The binder, a nanobody, covers a patch of beta strands and neighbouring helices and loops on a membrane-associated protein from unclassified Candidatus Arthromitus. All structures and binding effects here come from computation, not measurement.

Target: MKKIILLFIGFLLFVTSCKTQKIENSEQAFDYVKSLKNYIADIKVTFKNDRSEESVFLKQYSSSNNSYRLDLEGERSYIYKDDKIYVKDIKNNTEYFVEEEFDEVYKYCFLNEYIKLIYSMDQVEYFKESYVENEEEIKFFGAKVNLPTNNLNISYATLYLDGSRYIPLKLEIFDSKGNRRVLIEYLTFDVLDEIDSNVFDY

Starting nanobody: QVKLEESGGGLVQAGGSLRLSCAASGRTSSIYTMGWFRQTPGKERELVAAIIWADGSTHYADSVKGRFTISRDNAKSTVYLQMNSLKPEDTAVYYCAASLGFFGFNYWGPGTQVTVSS

Backbone model:
Amino acid sequence: MKKIILLFIGFLLFVTSCKTQKIENSEQAFDYVKSLKNYIADIKVTFKNDRSEESVFLKQYSSSNNSYRLDLEGERSYIYKDDKIYVKDIKNNTEYFVEEEFDEVYKYCFLNEYIKLIYSMDQVEYFKESYVENEEEIKFFGAKVNLPTNNLNISYATLYLDGSRYIPLKLEIFDSKGNRRVLIEYLTFDVLDEIDSNVFDY
Amino acid sequence: QVKLEESGGGLVQAGGSLRLSCAASGRTSSIYTMGWFRQTPGKERELVAAIIWADGSTHYADSVKGRFTISRDNAKSTVYLQMNSLKPEDTAVYYCAASLGFFGFNYWGPGTQVTVSS
Repeated sequence: MKKIILLFIGFLLFVTSCKTQKIENSEQAFDYVKSLKNYIADIKVTFKNDRSEESVFLKQYSSSNNSYRLDLEGERSYIYKDDKIYVKDIKNNTEYFVEEEFDEVYKYCFLNEYIKLIYSMDQVEYFKESYVENEEEIKFFGAKVNLPTNNLNISYATLYLDGSRYIPLKLEIFDSKGNRRVLIEYLTFDVLDEIDSNVFDY
Repeated sequence: QVKLEESGGGLVQAGGSLRLSCAASGRTSSIYTMGWFRQTPGKERELVAAIIWADGSTHYADSVKGRFTISRDNAKSTVYLQMNSLKPEDTAVYYCAASLGFFGFNYWGPGTQVTVSS
């Protein structure tokens, strides 16, 4: 009886306390995003190298079991699972895979992979920005981190979160000279309780 | 926008060598990575070797390390695969592929047959 009562009281107090916590700084915002495990997002990805700049529109799927999917409508699907990238090339009616390590840049374009990187690093630059537009204060939370790679073309990255809904707005990846090489813009972002597991079948 | 064309395939004895070439034409200034895949009937395409255009770094499948070498000629927008010490299990259709820098390989050649006889 006494042990049951103590556990019940402790549970109630804990639940009530967590319920009132408000997000007031960048670290709290990124703790919230870290808790988001299943989502679907429409993204625009722009990449630039020494020769060109190209943009694509993709649909990103993410699950709590570290499975990811990217769809380029009518052309290709990419399944990131078990340290491999499986590609279904709809346009050419073919399939192949590559090892995940071979595609270092694409790894950090998944929100959950970027979040894992942030929480594995000792030094992350968190920041908060705001500006006034049409007499309203618009807030952003940011996290900048150096990328753990020898590739000078992908040196550091910054993820921006919306200050009112605490969802991703954009991710930027820069080379060692400070030139932006990748821009990911989150056009929509839908959090889900679960994703049908067949989404990640290959 | 980018067109790829392989050459250099054919029949070779085990232990022999072949050199594959892949010429890119069209909007070649947009290419970030070029590489070689191979495929046998009823199996998925397998990455063999790739080279990142910006920094020249190379990657190889474990099954070909030490035997195959990928190289490039920037002026011709061409990539080469030097295949040495060939084995019967290297028999496949070899495909050239190019990436614009995101989400794998976006362009593919028609393929060239390599046959290694024992």

Numbering is sequential along each chain, not by antibody convention. Each trial is compared with the reference, the best design so far, and mutations carry forward only when a trial replaces it.

Q: What does A54I do in the binder's CDR2?

A: Predicted binding is essentially unchanged. Ala54 grazes target Asn153 and isoleucine grazes Asp50 instead, so the extra hydrophobic bulk apparently finds little to bury. The reference stays.

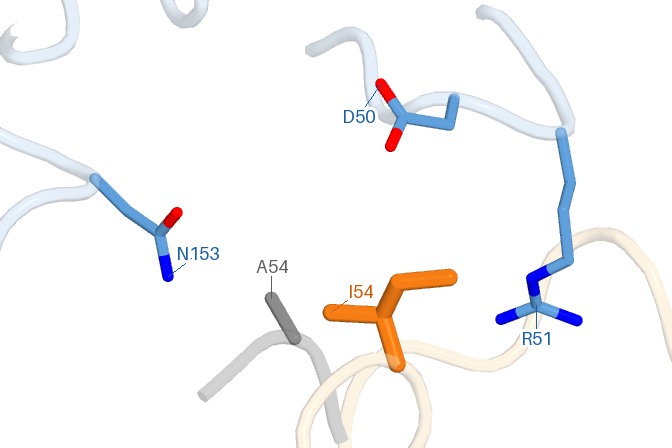
A54I near target Asp50, Arg51 and Asn153, with the old side chain gray, the new one orange and target residues blue. Only one of the repeated predictions is pictured each time, with dashes for its possible hydrogen bonds; the description keeps to bonds found in a majority of the models.

Q: How does G101Y in CDR3 fare?

A: Predicted affinity increases, making this the reference. Glycine offered a backbone hydrogen bond to target Tyr106. Tyrosine instead lies against target Phe47 and Val56 and hydrogen-bonds to Arg76, while binder Phe102 gains target Val105. A ring with a polar tip plausibly suits this mixed surface.

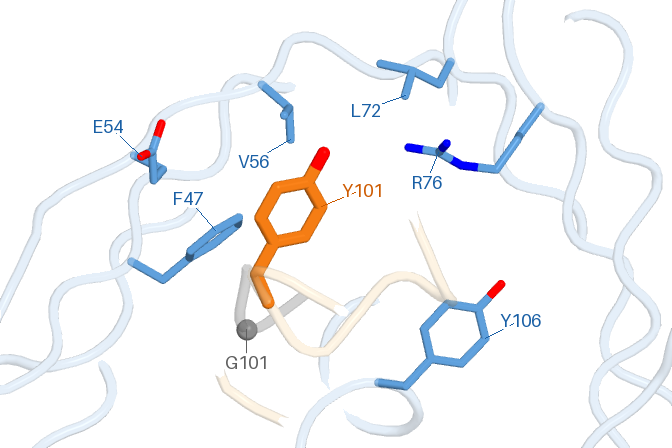
G101Y with target Phe47, Val56, Arg76 and Tyr106.

Q: What if I31W in CDR1 joins F105W and N106I in CDR3?

A: The design underperforms badly in silico, with no reliable docking. Ile31 had no steady contact and Asn106 only slight ones, but Phe105 rested against target Tyr96 and Phe102, with a backbone hydrogen bond to Tyr96. Tryptophan might crowd that spot, though the three effects cannot be separated.

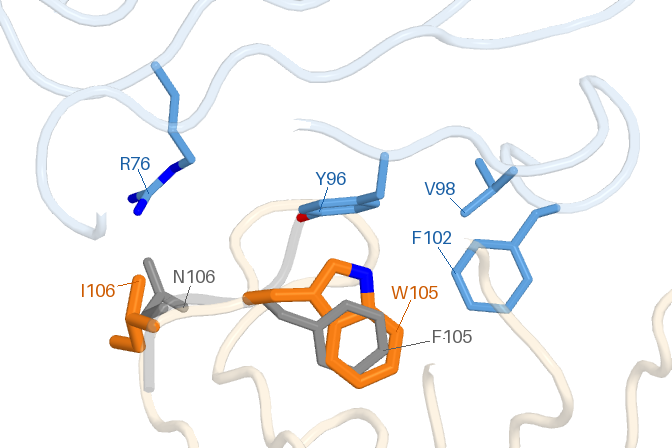
F105W and N106I with target Arg76, Tyr96, Val98 and Phe102.

Q: What about I52N and A54G in CDR2, with F102A in CDR3?

A: Predicted binding is improved, and all three enter the reference. Position 52 makes no steady contact before or after, and Gly54 newly skims target Arg51 and Asn153. Binder Phe102 filled a broad hydrophobic patch including Val45, Phe47, Val105 and Tyr106; alanine keeps only Phe47 and Val105. These contacts do not explain the gain.

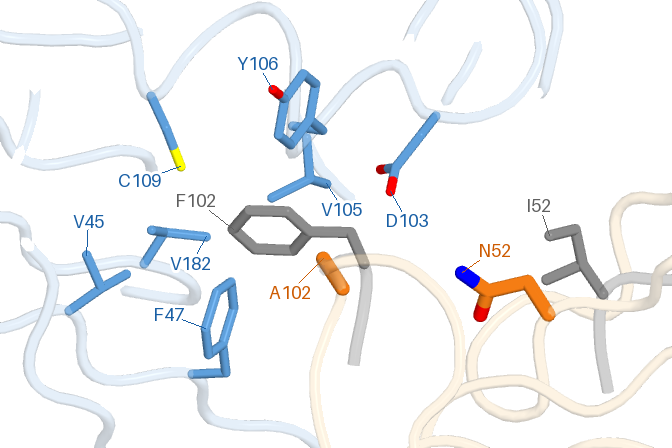
F102A and I52N with target Val45, Phe47, Val105 and Tyr106.

Q: How do A102F and F105D work together in CDR3?

A: Predicted affinity decreases sharply, and no dependable complex emerges. Gone are Ala102's contacts with target Phe47 and Val105, and Phe105's with Tyr96 and Phe102. Earlier designs docked with phenylalanine at 102, so suspicion falls on the charge replacing a ring at 105.

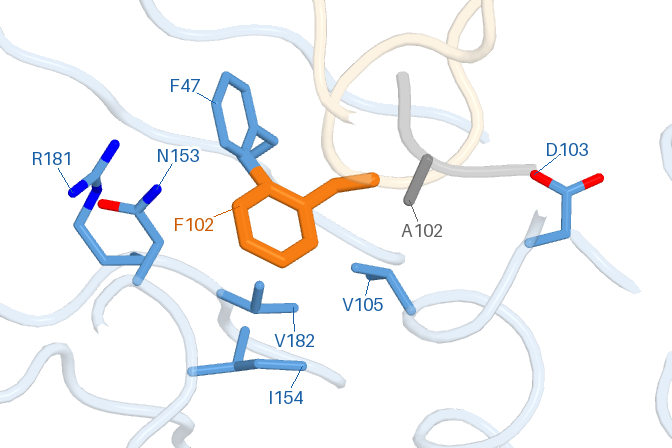
A102F with target Phe47, Val105 and Val182.

Q: What follows from D55S in CDR2 plus S99T in CDR3?

A: The pair outperforms the reference in silico and replaces it. Asp55 hydrogen-bonded to target Asn151 and Asn153; serine bonds to Glu104, an acid that aspartate would tend to repel. Position 99 remains without steady contact. The binder also repositions, with Ser30 switching from target Glu54 to Asn49 and Leu47 meeting Tyr96, so credit is hard to assign.

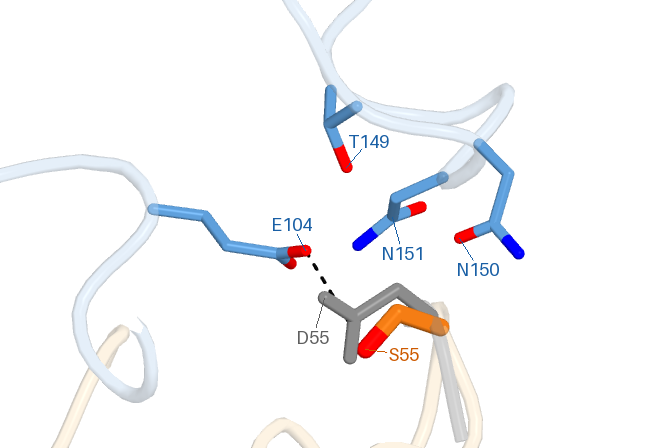
D55S near target Glu104 and Asn151, with the old binder laid onto the new pose.

Q: Where does F105P in CDR3 lead?

A: Predicted binding is reduced. The ring's contact with target Tyr96 gives way to proline's faint touch on Glu75 and Arg76. Binder Phe103 also trades target Val87 and Val98 for Leu58, Leu70 and Tyr106, suggesting that proline reshapes the loop besides removing an aromatic contact.

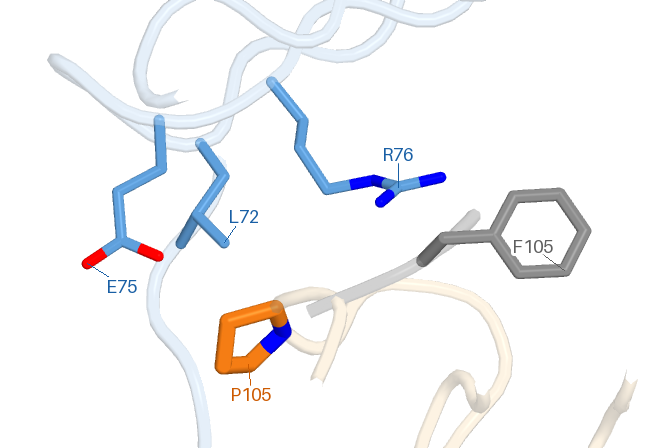
F105P near target Leu72, Glu75 and Arg76, with the old binder laid onto the new pose.

Q: And F103N, also in CDR3?

A: Predicted affinity decreases steeply. Phenylalanine nestled among target Tyr78, Val87, Val98 and Phe102. Asparagine keeps the backbone hydrogen bond to Tyr78 but sits against Phe47 and Tyr106. A small polar amide is probably a poor filler for this hydrophobic pocket.

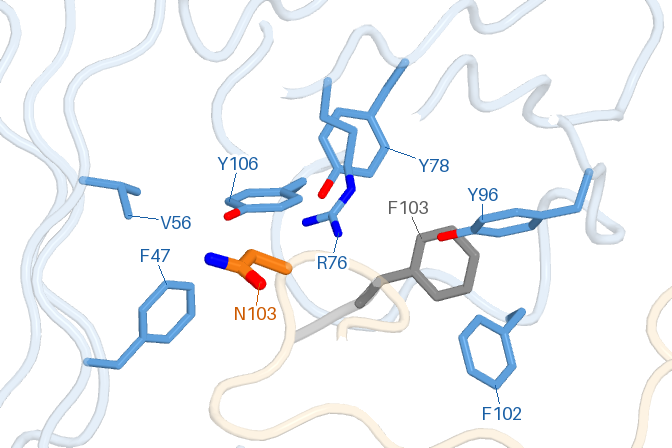
F103N with target Phe47, Tyr78, Phe102 and Tyr106.

Q: What is the effect of Y32S in CDR1?

A: Predicted affinity increases, and this becomes the reference. Tyrosine leaned on target Val105, whereas serine has no steady partner. Losing a contact does not explain the result; perhaps the smaller residue lets nearby loops settle.

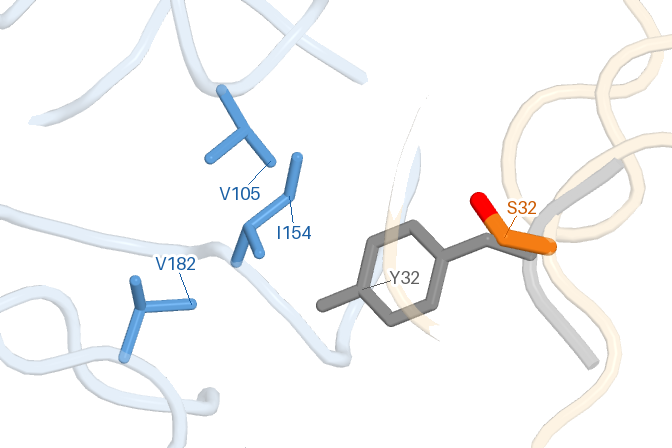
Y32S near target Val105, Ile154 and Val182.

Q: How does R27S in CDR1 combine with I51P in CDR2?

A: Predicted binding is greatly reduced. Serine loses Arg27's hydrogen bond to target Ser52, while position 51 only brushes target Phe102 either way. The binder moves, separating Ser30 from target Asn49 and Thr33 from target Phe102. Proline may distort the strand leading into CDR2, but it is not tested alone.

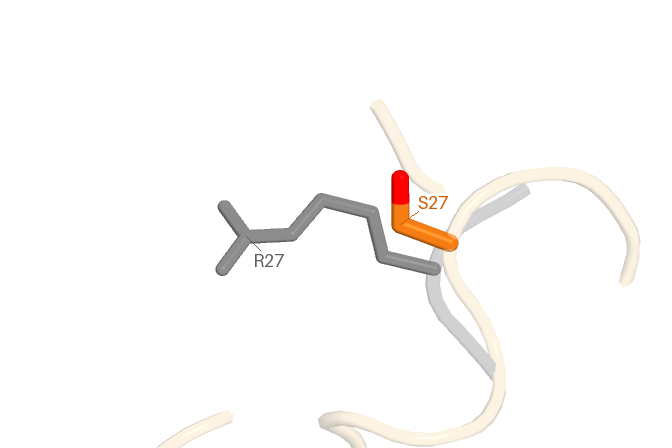
R27S, with the old binder laid onto the new pose and no target residue close enough to draw.

Q: What does R27I do alone?

A: Predicted binding is about the same, so the reference stays. The hydrogen bond to target Ser52 becomes a light touch on Asn49 and Ser52. That bond seems dispensable, which points toward proline as the previous trial's problem.

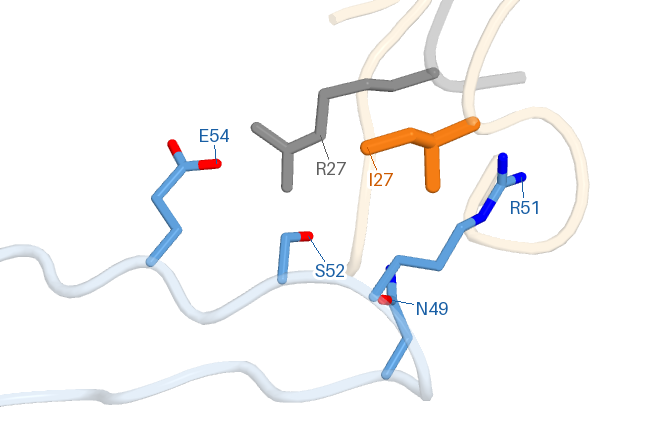
R27I with target Asn49, Arg51, Ser52 and Glu54.

Q: What happens with S55D in CDR2?

A: It underperforms heavily in silico. Serine sat lightly against target Glu104 and Asn151; aspartate holds no steady contact. The binder shifts, and Asn52 loses its hydrogen bond to the backbone of target Phe102. Repulsion from Glu104 is a likely cause, supporting a role for D55S in the earlier gain.

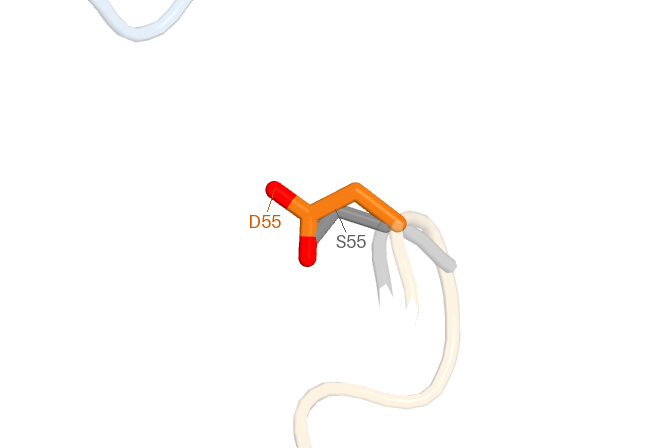
S55D, with the old binder laid onto the new pose and no target residue within drawing range.

Q: How about G54A in CDR2, with A102Y and F105D in CDR3?

A: Predicted affinity decreases drastically, leaving no trustworthy binding mode. Previously Gly54 grazed target Asn151, Ala102 met Phe47 and Tyr106, and Phe105 lay on Tyr96 with a backbone hydrogen bond to Arg76. Both designs containing F105D fail to dock convincingly, although neither isolates it.

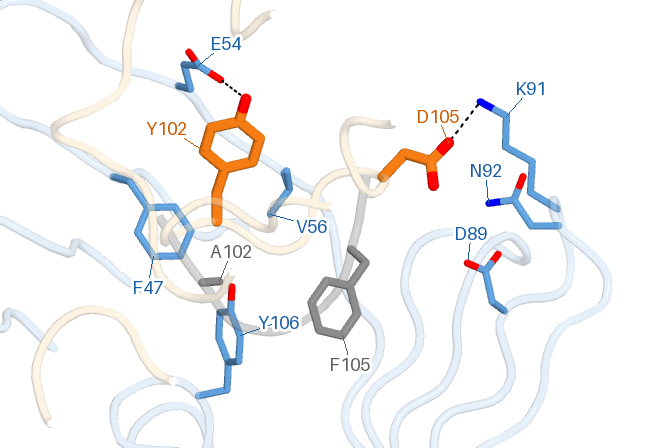
A102Y and F105D with target Phe47, Asp89, Lys91 and Tyr106.

Q: What does G104D bring to CDR3?

A: Predicted binding is reduced. Glycine lightly touched target Arg76, Tyr78 and Tyr96; aspartate forms a salt bridge with Arg76 and hydrogen bonds to Tyr78 and Tyr106. However, binder Ser30 and Asn52 lose hydrogen bonds, and Tyr101 leaves target Glu54. Burying a charge and sacrificing glycine's flexibility may cost more than the new bonds repay.

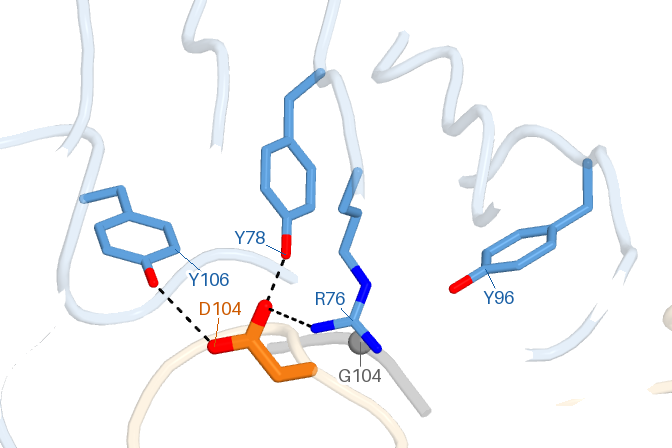
G104D with target Arg76, Tyr78, Tyr96 and Tyr106.

Q: What comes of T33I, S55L and F103W, one in each CDR?

A: The design underperforms by a wide margin in silico. Ile33 keeps threonine's contact with target Phe102, and Leu55 presses on Asn151, which serine only skimmed. Trp103 retains target Tyr78 but leaves Ile85, Val87, Val98 and Phe102 for a patch including Phe47, Leu58 and Tyr106, while binder Ala102 loses Phe47. The larger ring may displace its neighbours, but any of the mutations could contribute.

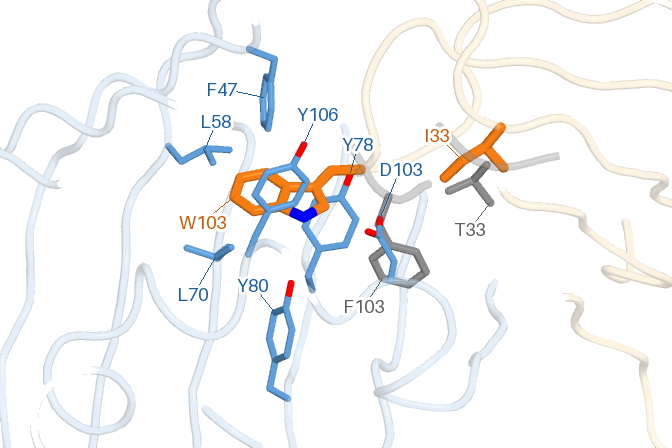
F103W and T33I with target Phe47, Leu58, Tyr78 and Tyr106.

The best design overall is the reference established by Y32S. It also carries I52N, A54G, D55S, S99T, G101Y and F102A, and far outperforms the start in silico, with a confidently predicted interface.

Final nanobody: QVKLEESGGGLVQAGGSLRLSCAASGRTSSISTMGWFRQTPGKERELVAAINWGSGSTHYADSVKGRFTISRDNAKSTVYLQMNSLKPEDTAVYYCAATLYAFGFNYWGPGTQVTVSS

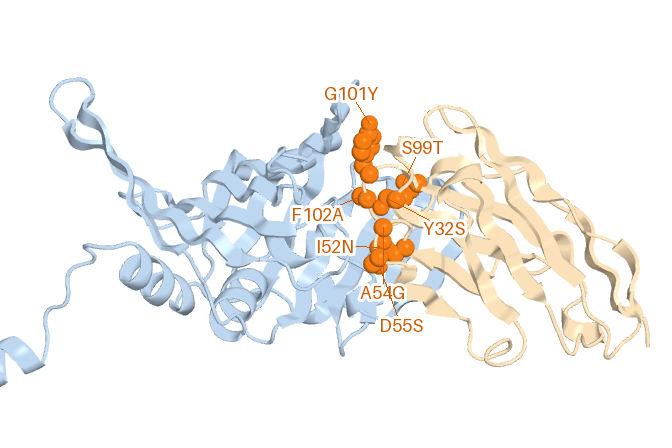
The whole final complex, with the target pale blue, the binder pale orange and side chains differing from the start as orange spheres.

For this target, the predictions favor an aromatic CDR3: Tyr101 against target Phe47, Phe103 among Tyr78, Ile85, Val87, Val98 and Phe102, and Phe105 against Tyr96. Between these rings, alanine suffices at 102 and glycine is preferred to aspartate at 104.

Around this core, they favor small, neutral serines at binder positions 32 and 55. Binder Asn52 and His59 supply hydrogen bonds and contact target Phe102, while framework Phe37 and Leu47 cover target Tyr96. Positions 27 and 54 each tolerate isoleucine where tested.

They disfavor aspartate at 55 near target Glu104, asparagine at 103 and proline at 105. Aspartate at 105, tryptophan at 103 or 105 and proline at 51 are also suspect, though tested only in combinations.